The target is bacterial HldE: MIEQRKKIIVYTVGVWDMFHIGHLKLLKAAKALGDLLIVGVNTDALVKEYKGHYPLLCWEDRAAVVEACRFVDMVIPAVSLEKDKLLEEIDADILVHGNDKKILGHDYMIRNNRRVVYLPYTEGRSSSTLRKTLKRYYEEQIRMESGRA

The starting minibinder is: MIGMLFVKVRINGEIEYIRSKLKGNLDEELARRYVKILVKFAARSFPEYSDAEVESFEFVEEDGELYLDANAIAIPKEQ

Backbone model:
Amino acid sequence: MIEQRKKIIVYTVGVWDMFHIGHLKLLKAAKALGDLLIVGVNTDALVKEYKGHYPLLCWEDRAAVVEACRFVDMVIPAVSLEKDKLLEEIDADILVHGNDKKILGHDYMIRNNRRVVYLPYTEGRSSSTLRKTLKRYYEEQIRMESGRA
Amino acid sequence: MIGMLFVKVRINGEIEYIRSKLKGNLDEELARRYVKILVKFAARSFPEYSDAEVESFEFVEEDGELYLDANAIAIPKEQ
């Protein structure tokens, strides 16, 4: 007698600006939790609204890069920080969040006997590495433009 | 190579989407859930539609590729 395993939809959401290895590791870990990984990409307007500034890259470019990631099965626009209606529409079984703060949608998932998984994003290491690389590159460009006299 | 599935969706017969990247073992249940979500967000990208519902789907092999060929009805925005 063979029991049919329930298929698991995983949802995670972010800005995904300047996509880097930390983003990739998070998406890989999120995909490993289920059968279908759906990724929300915050719209430019949403990011401007809650952060006070636009992302470096436009939504179309950020979404295209995320969609090209082999762990990602679908990309959708995220137009609001509120998640309850979206989580219901996609019938998400697992909500993944990449930081250590309680997020919107947590209570909805728990109330509906679903899972919330917090995968700590080690942003300091990845952001620090990227920042150092960009600083070195920028300093080298300044030297080259000065003629290294 | 196994596990590549290309998803082709028609909404009201006027909109055709070709999607790829469903890798691994895809069963009918997961394919139905995937397409249901896909058509909703595809329809919402057009100003005249608010949603969509799947009417039918089937697995179709074309040119050595496996597709999920689906038809959906888009739901107009309320005026």

All structures and binding outcomes described here are computed predictions, not measurements.

With D27A/E29V/R33E in the binder, the modelled interface deteriorates sharply. In the parent, here the starting design, loop residue D27 forms a salt bridge with target K7, and E29 in helix 1 lies against the same lysine. Binder R33 pairs with target D91 and D93, touches I9 and hydrogen-bonds to the backbone of K7 and D91. The variant cannot be placed reliably. Lost ion pairs and an acid facing target aspartates are plausible causes, though the replacements' effects cannot be separated.

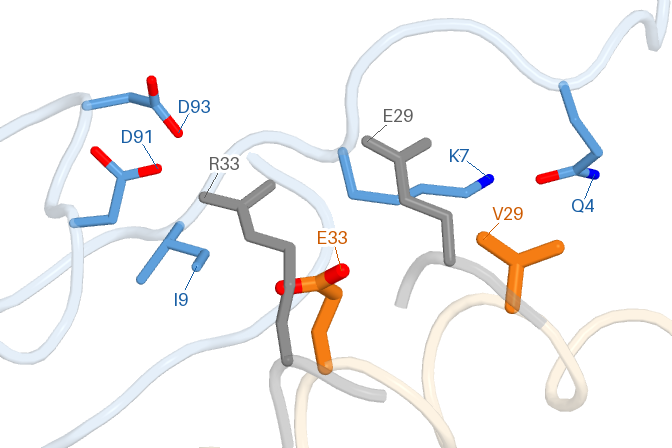
R33E and E29V near target Q4, K7, I9, D91 and D93, with old side chains gray, new ones orange and target residues blue. The close-ups each come from a single predicted structure, whose polar contacts are dashed; the description keeps to bonds found in a majority of the models.

L5E leaves the modelled interface about the same, and the parent is kept. Neither side chain at this loop position holds a steady contact with the target. Elsewhere, binder K23 gains a hydrogen bond to the backbone of target E67 and contact with R70, without evident benefit.

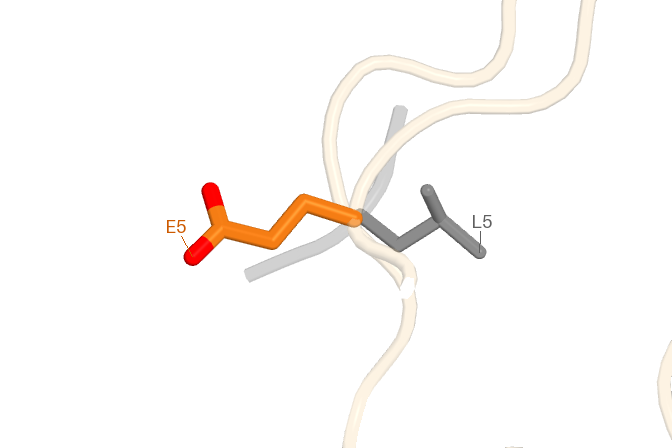
L5E, with no target residue close enough to draw.

G24F makes no appreciable difference and is not adopted. The loop glycine has no persistent target contact, and the phenylalanine only grazes target D35, probably burying too little surface to matter.

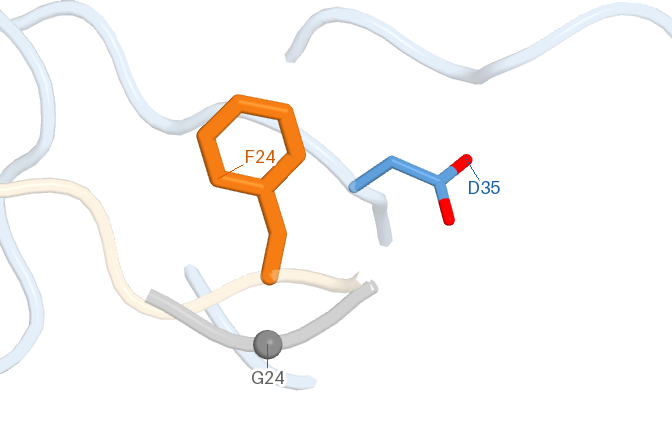
G24F beside target D35.

F41L causes a large deterioration of the modelled interface. In the parent, this helix 1 ring rests against target I76, P77 and L86, whereas the variant has no dependable binding geometry. Leucine is also hydrophobic, so this nonpolar patch appears to need the size or flat shape of the ring.

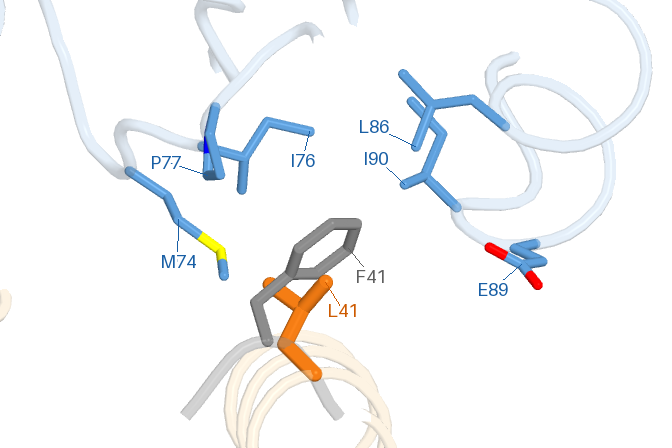
F41L among target M74, I76, P77, L86, E89 and I90.

With L5E/N25P/I37V, the modelled interface improves, and this variant becomes the parent. In helix 1, valine keeps the contacts isoleucine made with target I38, M74 and I90, while binder loop residues 5 and 25 still make no lasting contact. Target E67 loses its salt bridge to binder R19, and its backbone gains a hydrogen bond from binder K23. Proline may stiffen the loop, but no single replacement can be credited.

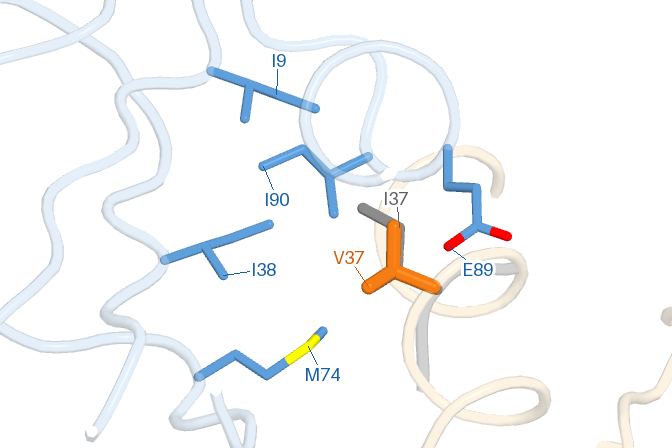
I37V among target I9, I38, M74, E89 and I90.

Under E29W/V37W/F41D, the modelled interface deteriorates severely. In the parent's helix 1, E29 touches target K7, V37 meets I38, M74 and I90, and F41 meets I76, P77 and L86. No trustworthy placement emerges for the variant. Tryptophan may crowd the space at position 37, and aspartate would put a charge on a nonpolar patch, but their shares of the loss are unknown.

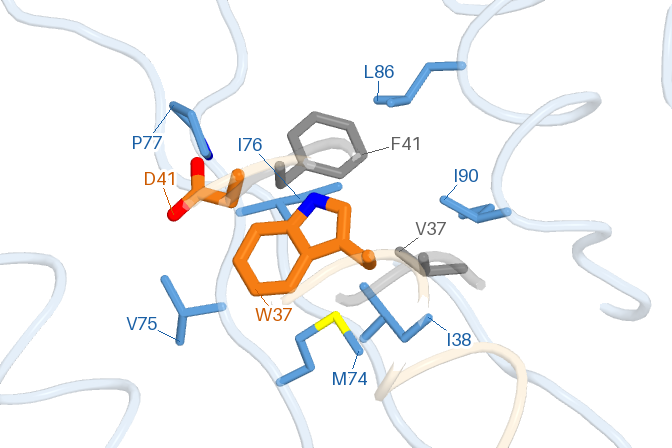
V37W and F41D laid onto the parent's pose, near target I38, M74, I76, P77, L86 and I90.

G24F, made in the current parent, improves the modelled interface and is carried forward. Where glycine made no steady contact, the ring now lies against target D73. The same replacement was neutral in the starting design, so the intervening changes, perhaps the adjacent proline, may present the loop differently.

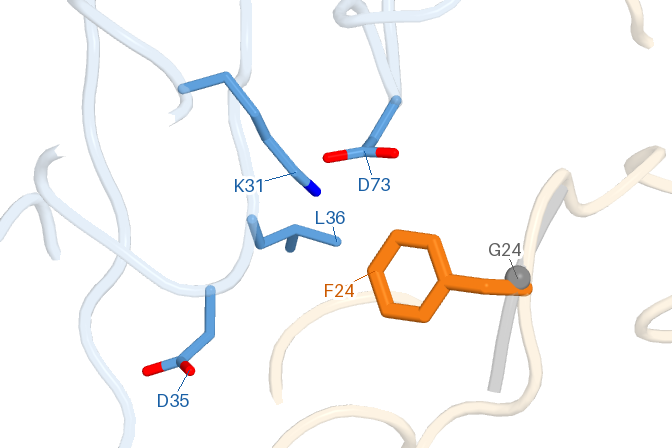
G24F near target K31, D35, L36 and D73.

The modelled interface deteriorates with K8R, and the parent stands. Neither lysine nor arginine at this strand 1 position engages the target steadily. Binder L38 gains contact with target M74, while binder K40 loses contact with target E89. These indirect shifts do not clearly explain the result.

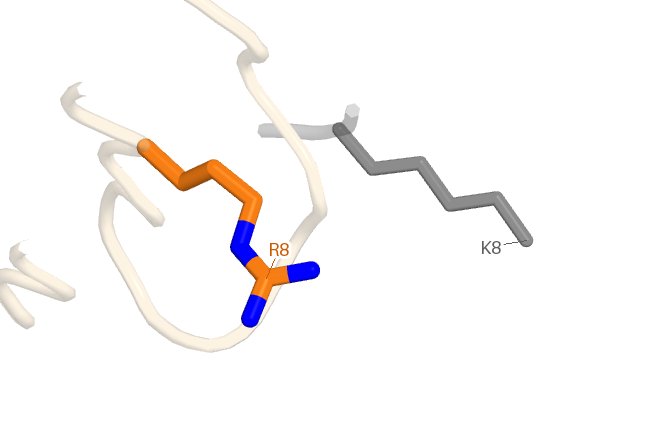
K8R, with the parent laid onto the variant's pose and no target residue close enough to draw.

Y34D makes the modelled interface deteriorate greatly. The parent's tyrosine, in helix 1, covers target L36 and M74, and with aspartate the binder finds no convincing position. A short, charged side chain probably leaves these hydrophobic residues uncovered and is costly to bury beside them.

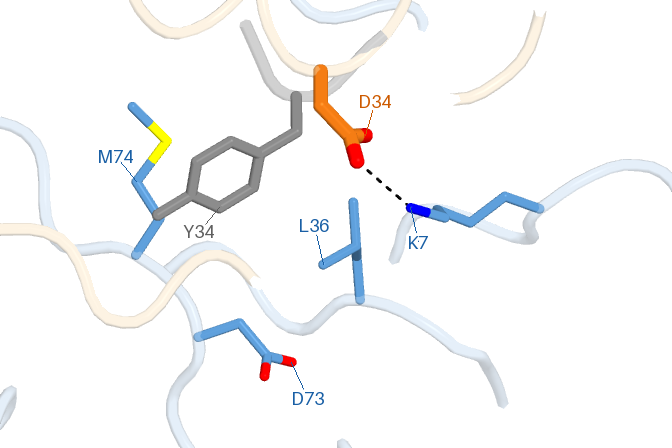
Y34D near target K7, L36, D73 and M74.

After V37I, the modelled interface is essentially unchanged, and valine stays. Both β-branched side chains contact target I38, M74 and I90, so the site seems indifferent to the extra carbon. This suggests that I37V was not the main source of the earlier gain.

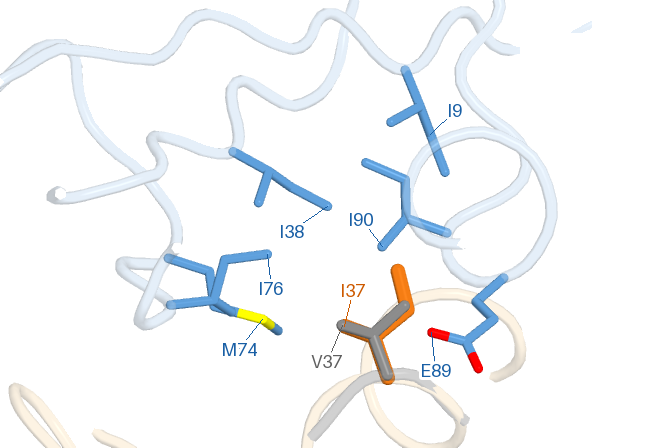
V37I among target I9, I38, M74, I76, E89 and I90.

E16M improves the modelled interface and gives the new parent. This strand 2 position has no stable target contact before or after. Elsewhere, binder E5 and F6 gain backbone hydrogen bonds to target E67, and F6 also settles against that residue, while binder F41 loses contact with target P77. The benefit therefore seems indirect, perhaps arising from a shift in how the binder's N-terminal segment sits.

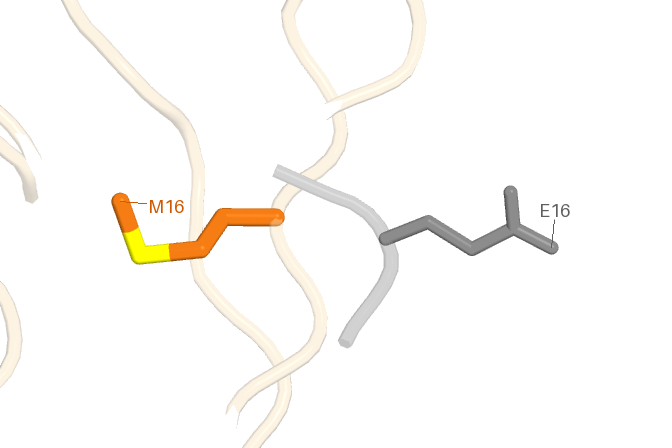
E16M, with no target residue near enough to show.

With E5I, the modelled interface deteriorates, so glutamate is retained. Binder positions 5 and 6 both lose their backbone hydrogen bonds to target E67, although binder F41 regains target P77. Because these are backbone bonds, isoleucine may act by altering the loop's conformation. Leucine and glutamate were equivalent in the starting design, so the position may matter only once this loop engages the target.

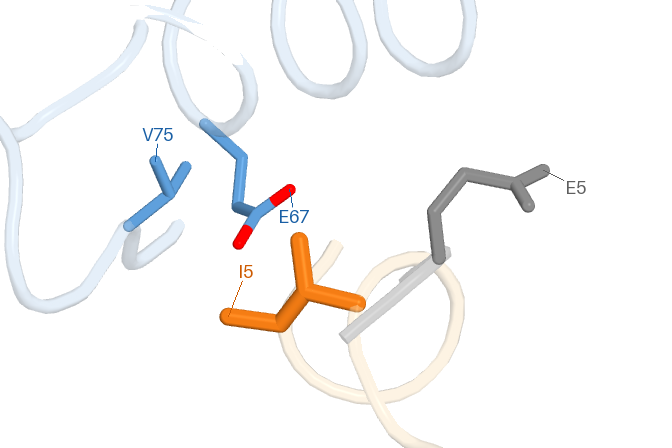
E5I near target E67 and V75.

K23R/F24T/Y34F has little net effect on the modelled interface and is not carried forward. Arginine keeps the lysine's hydrogen bonds to the backbone of target E67, C69 and V72 and its contact with R70, and adds a bond to the backbone of A68. Binder F24, which in this parent leans on target K31, gives way to a threonine with no steady contact. Binder F34 still covers target L36 and M74, suggesting that the tyrosine hydroxyl is dispensable, although gains and losses could be cancelling.

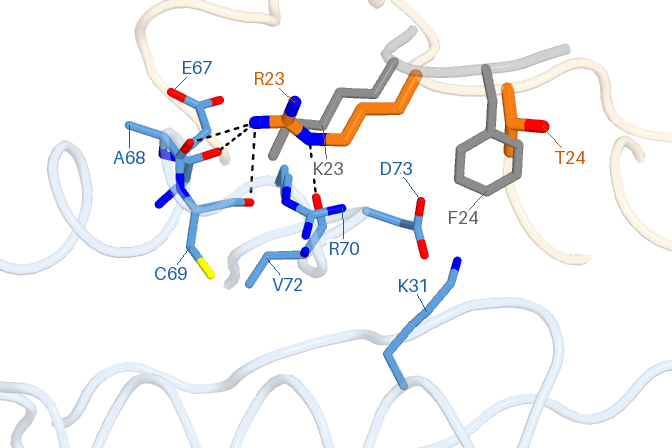
K23R and F24T near target K31, E67, A68, C69, R70, V72 and D73.

The modelled interface holds steady with K40R, and the parent is kept. Either side chain reaches from helix 1 to lie along target E89, so these long, basic residues appear interchangeable here.

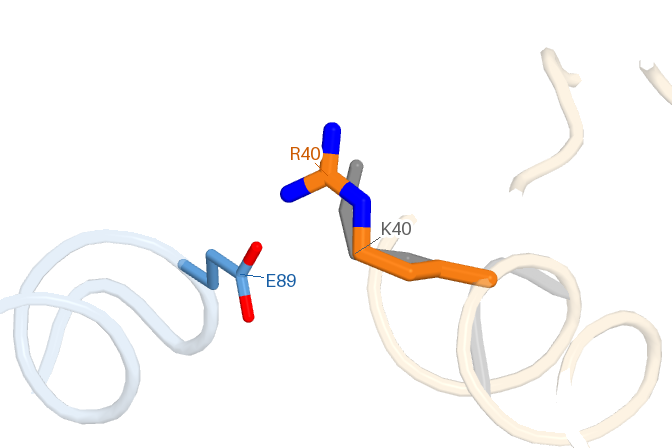
K40R beside target E89.

R33W/V37N/F41I brings a steep deterioration of the modelled interface. In the parent, R33 ties helix 1 to target K7, I9, D91 and D93, V37 contacts M74 and I90, and F41 contacts I76. The variant's placement is too uncertain to assign contacts. Tryptophan cannot form the salt bridges, asparagine brings a polar amide to a hydrophobic site, and isoleucine lacks the ring; any of these may contribute.

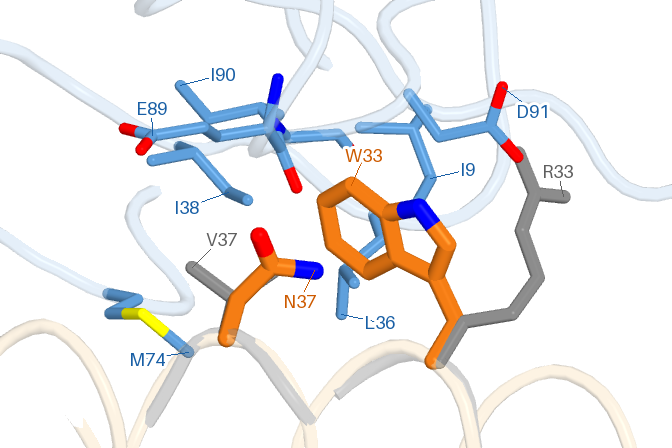
R33W and V37N laid onto the parent's pose, near target I9, L36, I38, M74, E89, I90 and D91.

With L30F, the modelled interface deteriorates, and leucine stays. In helix 1, the phenylalanine keeps the leucine's contacts with target K7, D35 and L36 and also reaches I9, while binder F41 gains target I90. The added contacts do not explain the loss, though the larger ring may fit less comfortably.

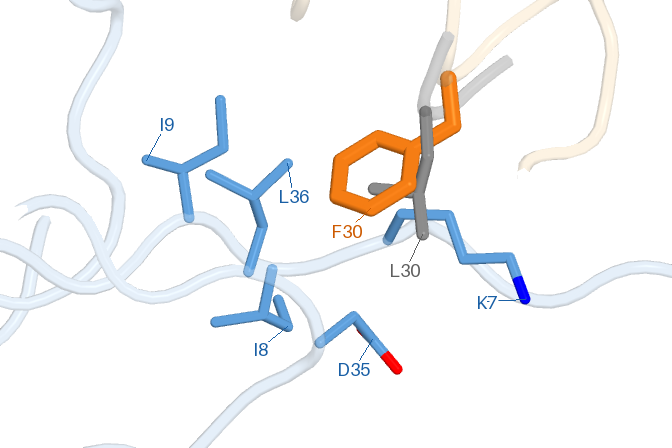
L30F among target K7, I8, I9, D35 and L36.

The best design overall carries L5E/E16M/G24F/N25P/I37V. Its modelled interface is greatly improved over the start and is predicted with confidence.

Its sequence is: MIGMEFVKVRINGEIMYIRSKLKFPLDEELARRYVKVLVKFAARSFPEYSDAEVESFEFVEEDGELYLDANAIAIPKEQ

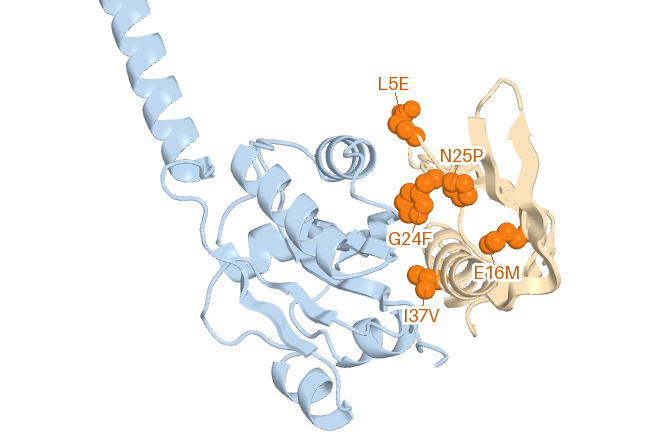
The final complex, with the target pale blue, the binder pale orange and side chains that differ from the start as orange spheres.

The predictions favor a binder helix that lays a hydrophobic face across target L36, M74, I76 and I90. On that face they prefer leucine to phenylalanine at position 30, and favor an aromatic ring at 34, valine or isoleucine at 37 and phenylalanine at 41, with binder L38 adding contact to target M74. Complementary charges border this face: binder D27 pairs with target K7, binder R33 with target D91 and D93, and binder R44 with target E89, beside which lysine or arginine serves at binder position 40.

The favored design also holds the region around target E67, through a long basic side chain at binder position 23 and the backbone of binder E5 and F6. Methionine at binder position 16 and phenylalanine at 24 each help in the predictions, the former apparently indirectly and the latter depending on its surroundings.

The predictions disfavor aspartate at binder position 34 and even a conservative leucine at 41 most clearly, and K8R, E5I and L30F less severely. Replacing binder R33 or putting a bulky or polar residue at 37 also looks unfavorable, although that evidence comes only from combined replacements.